The target was an adenylyltransferase/cytidyltransferase family protein from Enterobacterales, with this sequence: MIIGYTSGIFDLFHQGHKNYLLACKELCDFLIVGVDSNYRAKILKGDTRPIDDISTRLKSVSVYCDYAFEKIEQSGVYINKYHPEVFFRSRDNIMNAHKINNKTIYIPYTEGVSTTMLISQRFILN

The starting design was this 80-residue minibinder: MFKEMLREAVRLAKEGFNSDQIYIKVYPKFEDKASEKELRMFANFDGGANNALLNKMASVEKPEDLEKIYDAFEAIFSKQ

Here is the predicted structure of the unmutated complex.
């Protein structure tokens, strides 16, 4: 069984978020998603964000994963001690990848990128 | 004790009990054994768990695969 992890703000949940989570779900057997708290979203995006409250964002994300939780710490706090098999990240969020000792798979948010291309990139990025 | 509580919860889910019934059956078994933190972790798991999650965990065939899921929840709830 492959346990996958990803995280994000998922504010104003849209088709790009859906495509991203569906791609993560295709590459693992059990997908856990950390959804940034209101406080973390404000720090990451500024005082005008989030638009949607954490409960709204959790409800939206929960449709596309096995478990969603409110993330009050950076991802490393959760995953570096307890090791999900795979950590999924968008290509736009690369700058934190080196802080995490798990296998990292980069998934673009843009339409038109196949799961097969992302699998090929996995073997290069580790 | 947290993972033992999860093992018991999944055992009960395999017998067909729903999430409310599972909490009522698990909590008393561990109330005097588990630490206050461990009991709070299980309460937080139960508050976020639904029948779909419990049914998926109950459908896992290999015990070693369930243990990986328990480790993930332990990591999540020990930091909350």

Every structure and binding outcome here was predicted by computer, and none was measured in an experiment.

Let's begin with I76V, in the binder's fifth helix, where the isoleucine rested against the target's F69. The replacement was predicted to make the binder bind worse than the starting design, which remained our baseline. The variant could not be placed reliably on the target. Valine is one carbon smaller, so it may have fallen short of the aromatic ring.

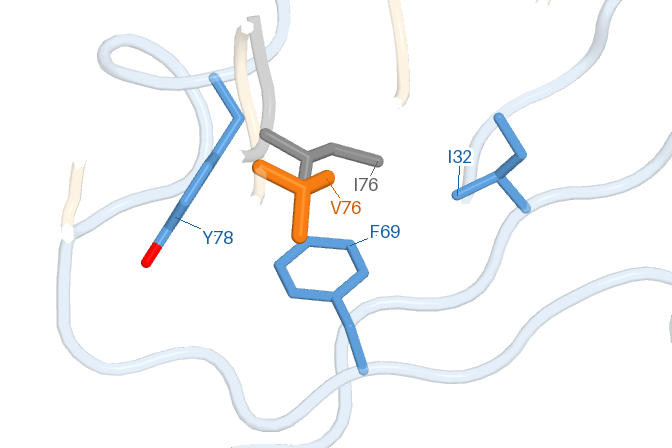
The binder's I76V, with the old side chain in gray, the new one in orange, and target residues I32, F69 and Y78 in blue. Dashes in these pictures mark polar contacts in a single prediction; the description keeps to bonds found in a majority of the models.

A turn back along that helix, F73L replaced a phenylalanine that lay against the target's Y67. On this prediction, binding would be about the same, so the baseline stayed. Leucine still touched Y67, and the binder's I76 now reached it too, while its K56 rearranged some contacts. Apparently a hydrophobic side chain could serve here without being aromatic.

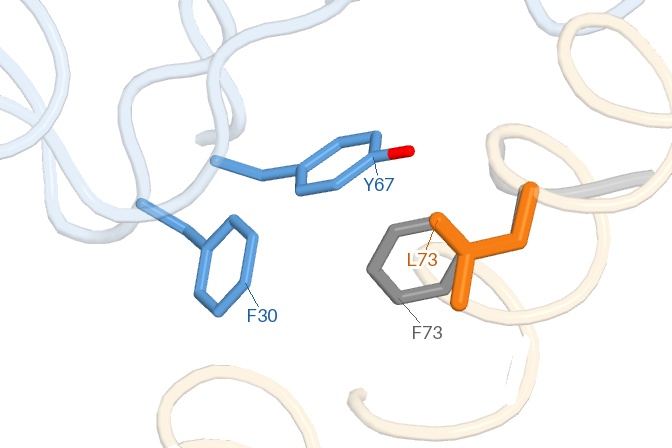
F73L in the binder, beside the target's F30 and Y67.

The next design carried D71S, also in the fifth helix, at an aspartate that only grazed the target's Y82. Introducing serine left the predicted affinity about where it was, and the replacement was not kept. Serine grazed Y82 as well, suggesting that the charge at this peripheral position mattered little.

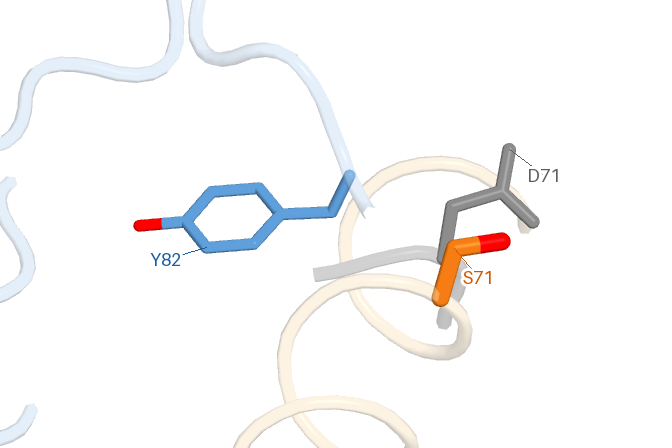
D71S in the binder, near the target's Y82.

Now over to the fourth helix and K56Q. This lysine formed a salt bridge with the target's D66, leaned on its F30 and D66, and hydrogen-bonded to its D29 backbone, while sitting near the like charge of its K25. The computed consequence for complex formation was a large loss, and no dependable bound arrangement emerged. Glutamine is neutral and shorter, so the likely cost was the salt bridge, outweighing any relief from repulsion.

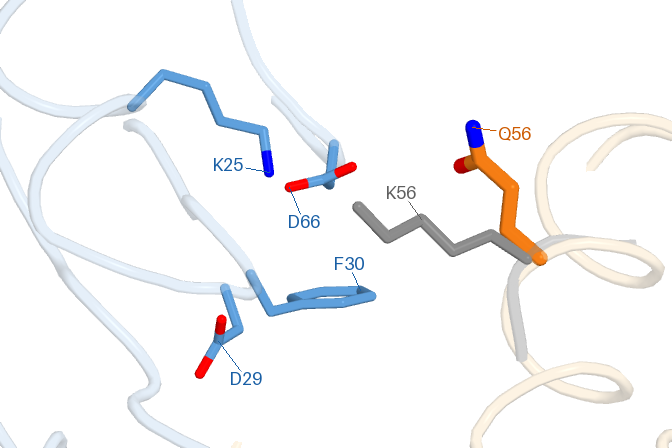
K56Q laid onto the baseline's pose, with the target's K25, D29, F30 and D66.

With I76L we returned to the binder's contact with target residue F69. In the modelled complex, this variant bound less favorably than the baseline, and its placement was uncertain. Leucine has the same atoms as isoleucine, differently branched. Taken with the valine result, that suggested the site was sensitive to shape as well as size.

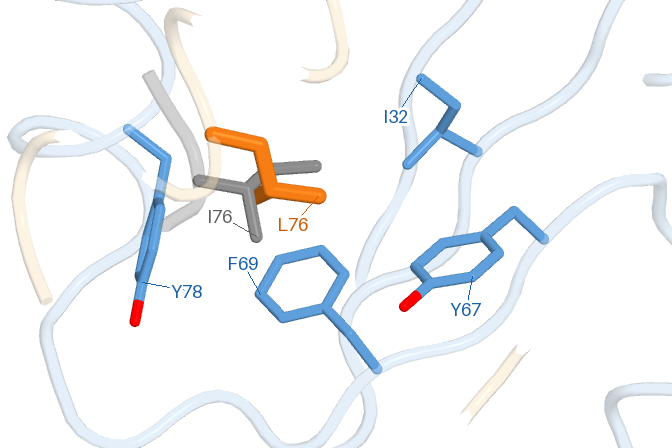
I76L in the binder, among the target's I32, Y67, F69 and Y78.

Then came K68D, in the fifth helix. The lysine lay against the target's I3 and made a salt bridge with its E85. Aspartate was predicted to make the binder bind far worse, and there was no trustworthy pose to inspect. Presumably a short acidic side chain gave up the packing and turned attraction to E85 into repulsion.

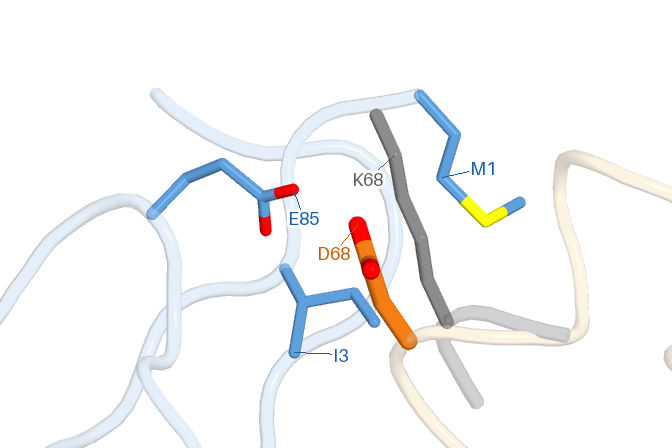
K68D laid onto the baseline's pose, with the target's M1, I3 and E85.

K68R replaced that same lysine, the partner of the target's I3 and E85. On this prediction, binding would be stronger, and the design became the baseline. Arginine kept both the packing and the salt bridge, so the contacts alone did not explain the gain. Its broad, positively charged tip may have met the glutamate with better geometry.

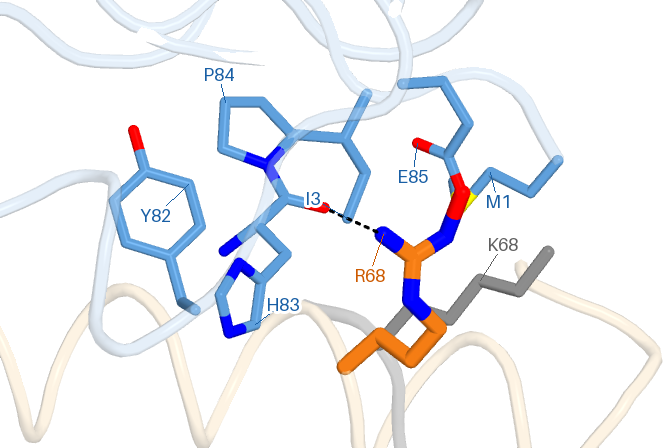
K68R in the binder, with target residues including M1, I3 and E85.

Further along the helix, F77M replaced a phenylalanine that pressed on the target's Y67. Introducing methionine raised the predicted affinity, and it joined R68 in the baseline. The contact was still with Y67. One possible reading is that a flexible hydrophobic chain settled against the tyrosine more easily than a rigid ring did.

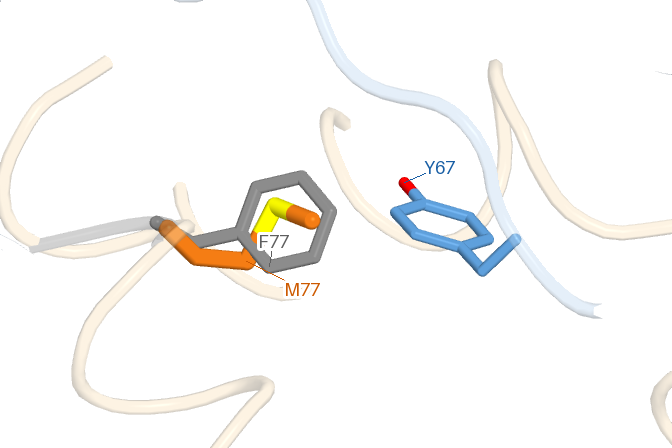
F77M in the binder, beside the target's Y67.

The following design, M77Y, exchanged that new methionine against the target's Y67 for tyrosine. The computed consequence for binding was a large loss, so methionine stayed. Yet the new tyrosine both touched Y67 and hydrogen-bonded to it, leaving the loss unexplained by the contacts. Both aromatic residues trailed methionine here, so perhaps a ring fitted awkwardly, and the hydroxyl added a cost for shedding water.

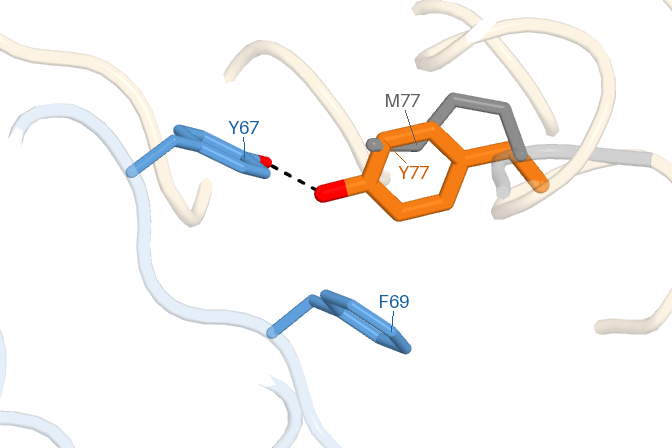
M77Y in the binder, with the target's Y67 and F69.

Near the end of the fifth helix came K79Y. The lysine lay across the target's V77 and Y78, close to the positive charge of its K81. In the modelled complex, the variant bound more favorably than the baseline and took its place. Tyrosine kept the V77 and Y78 contacts, and also packed against K81 and hydrogen-bonded to it. Elsewhere, the binder's F45 backbone gained a hydrogen bond to the target's Y67, and the binder's I76 reached the target's I32. Trading repulsion for a compatible contact probably helped.

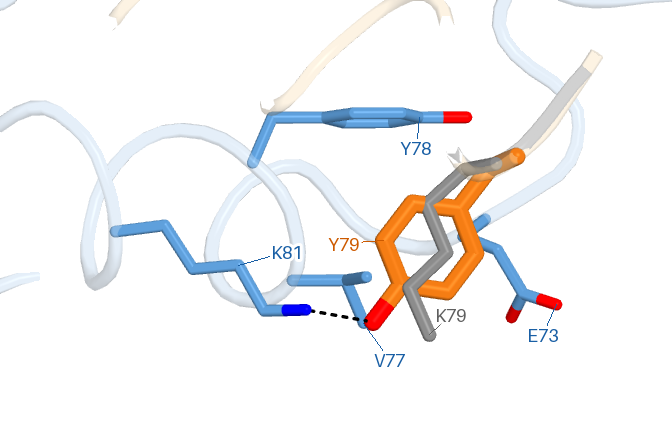
K79Y in the binder, with the target's E73, V77, Y78 and K81.

Next door, at the binder's tail, Q80R replaced a glutamine that hydrogen-bonded to the backbone of the target's E70. Arginine was predicted to make the binder bind worse and was dropped. It only brushed the target's Y67, F69, E70 and I72, and the hydrogen bond from the binder's F45 disappeared too. Glutamine seemed better sized to meet that backbone.

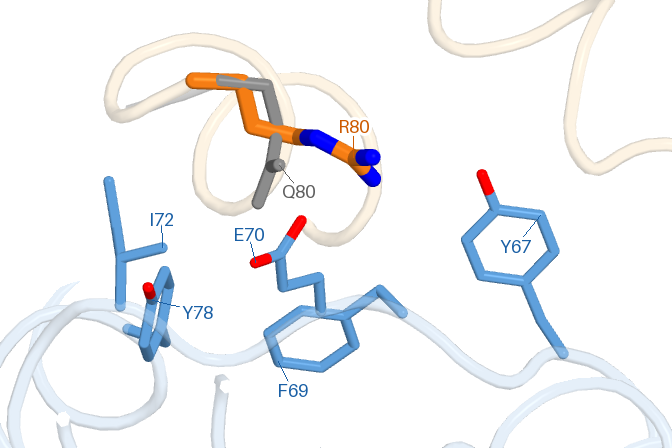
Q80R in the binder, with target residues including Y67, F69, E70 and I72.

Two replacements then arrived together in the fifth helix, A72V and Y79K. The alanine touched the target's Y82, while the tyrosine lay against the target's V77, Y78 and K81, hydrogen-bonding to the last. On this prediction, the pair would make binding weaker, so neither was kept. Valine reached the target's I3 and I32 as well as Y82, but lysine brought back the like charge beside K81. The binder also lost its F45 hydrogen bond and the contact of its I76 with the target's I32. Undoing the tyrosine was a plausible cause, though valine's own effect could not be separated out.

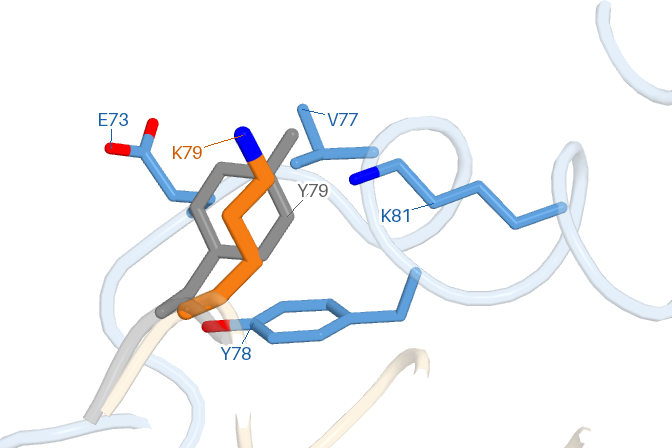
Y79K in the binder, with the target's E73, V77, Y78 and K81.

Another design paired M57K in the fourth helix with D65E in the fifth. The methionine rested on the target's F30, and the aspartate on its M1. Introducing both lowered the predicted affinity sharply and left the binder without a reliable placement. A charge against the hydrophobic F30 could well have been costly, but neither replacement was tried alone.

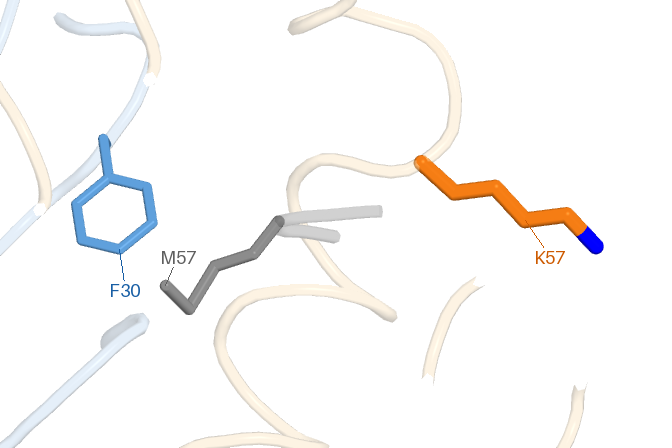
M57K laid onto the baseline's pose, beside the target's F30.

D65W then changed only that aspartate, the one against the target's M1. The computed consequence for complex formation was a loss. Tryptophan still touched M1, and the binder's R68 gained a hydrogen bond to the target's Y82 backbone. However, the binder's V60 came away from M1, and its F45 lost the hydrogen bond to the target's Y67. The bulky ring may have nudged the binder out of position.

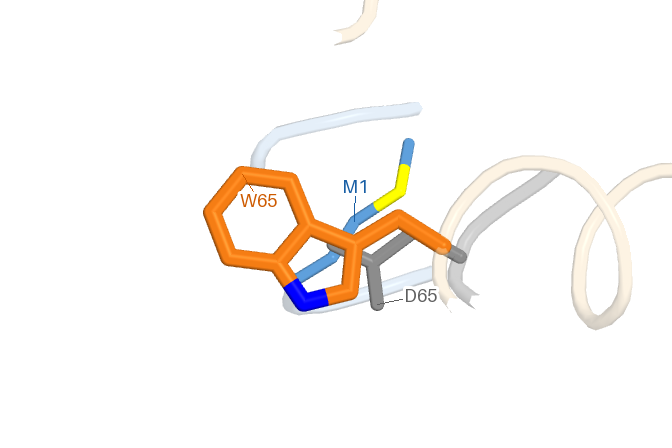
D65W in the binder, beside the target's M1.

F17Y took us to a binder loop, where the phenylalanine had no consistent contact with the target. In the modelled complex, this variant bound about as favorably as the baseline, which stayed unchanged. Tyrosine found no lasting partner either, so its hydroxyl was probably too far away to matter.

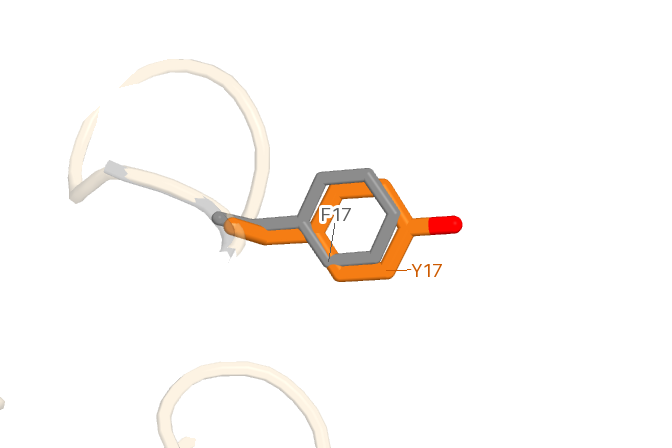
F17Y in the binder, with no target residue near enough to draw.

Back in the fifth helix, R68Y replaced the arginine, which in this baseline made a salt bridge with the target's E85 and a hydrogen bond to its M1 backbone. Tyrosine was predicted to make the binder bind far worse. It lay against the target's I3 and E85 and hydrogen-bonded to the target's backbone at H83 and E85, but the salt bridge was gone. So were the binder's F45 hydrogen bond and the packing of its K56 against the target's D66. Alongside the lysine, aspartate and arginine results, this pointed to a need for positive charge.

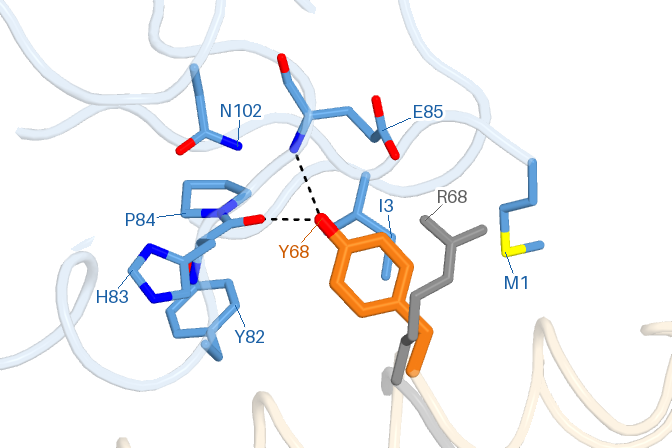
R68Y in the binder, with target residues including M1, I3, H83 and E85.

K56N revisited the fourth-helix lysine, with its salt bridge to the target's D66 and its contacts with the target's F30 and D29 backbone. Introducing asparagine greatly lowered the predicted affinity. The new side chain managed only a hydrogen bond to D66, and the binder's A75, I76 and M77 lost contact with the target's Y82, I32 and Y67, respectively. As with glutamine, a shorter, neutral amide seemed unable to stand in for lysine's reach and charge.

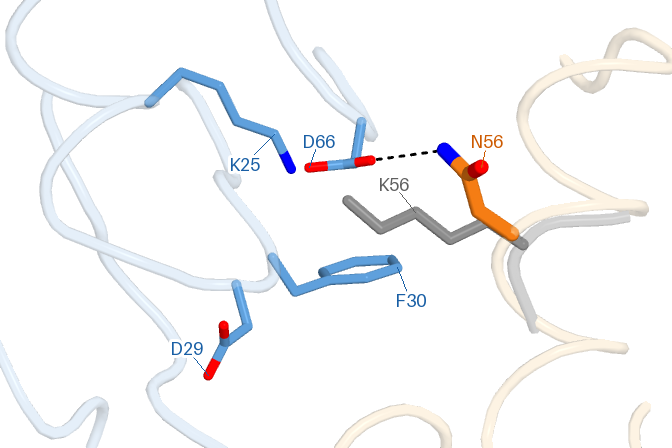
K56N in the binder, with the target's K25, D29, F30 and D66.

The next design combined Q21E in the second helix with S78E in the fifth. Neither original residue was in regular contact with the target. The computed consequence for binding was a gain, and both replacements entered the baseline. The binder's E21 still had no steady partner, while its E78 formed a salt bridge with the target's K81. That bridge was the likelier explanation, although no design separated the two replacements.

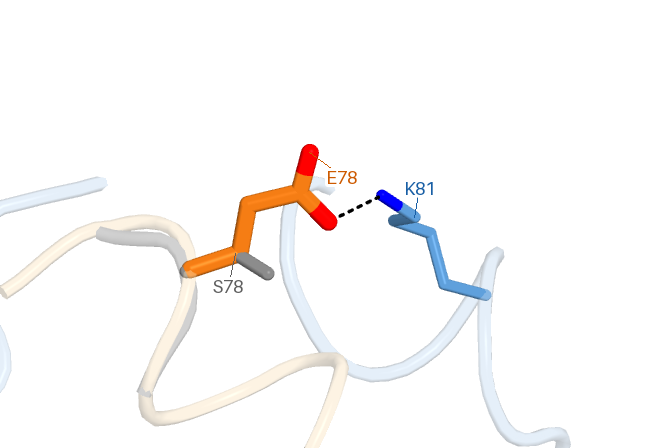
S78E in the binder, beside the target's K81.

That was the best design overall, carrying Q21E, K68R, F77M, S78E and K79Y, and it was predicted to bind far better than the start, with a confidently modelled interface. Here is its sequence: MFKEMLREAVRLAKEGFNSDEIYIKVYPKFEDKASEKELRMFANFDGGANNALLNKMASVEKPEDLERIYDAFEAIMEYQ

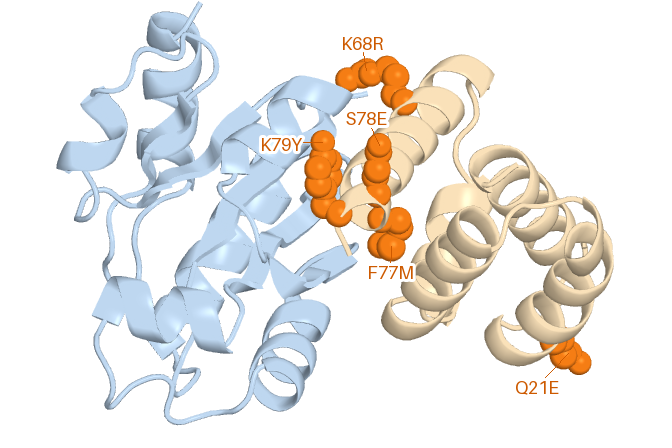
The whole final complex, with the target in pale blue, the binder in pale orange, and side chains that differ from the start as orange spheres.

So what did this target want from a binder? The predictions favored an interface carried mainly by the fourth and fifth helices, with long, positively charged side chains at binder positions 56 and 68: lysine facing the target's D66, and preferably arginine facing its E85.

They also favored well-fitted hydrophobic packing. Isoleucine did best at binder position 76, against the target's I32 and F69, and methionine at 77, against its Y67, while 73 accepted phenylalanine or leucine. The binder's L53, M57, V60 and I69 together covered the target's M1, F30 and Y67, and its A72 and A75 met the target's Y82, though none of these was varied alone. Around the target's K81, the predictions favored tyrosine at binder position 79 and probably glutamate at 78, with glutamine at 80 reaching the target's E70 backbone.

As for what to avoid in the binder, the predictions went against removing the positive charge at 56 or 68, reshaping the isoleucine at 76, and placing a ring, especially tyrosine, at 77. They also disfavored lysine at 79, arginine at 80, tryptophan at 65 and possibly a charge at 57. And a new hydrogen bond was no guarantee of better predicted binding when the side chain's shape or charge seemed ill suited to its site.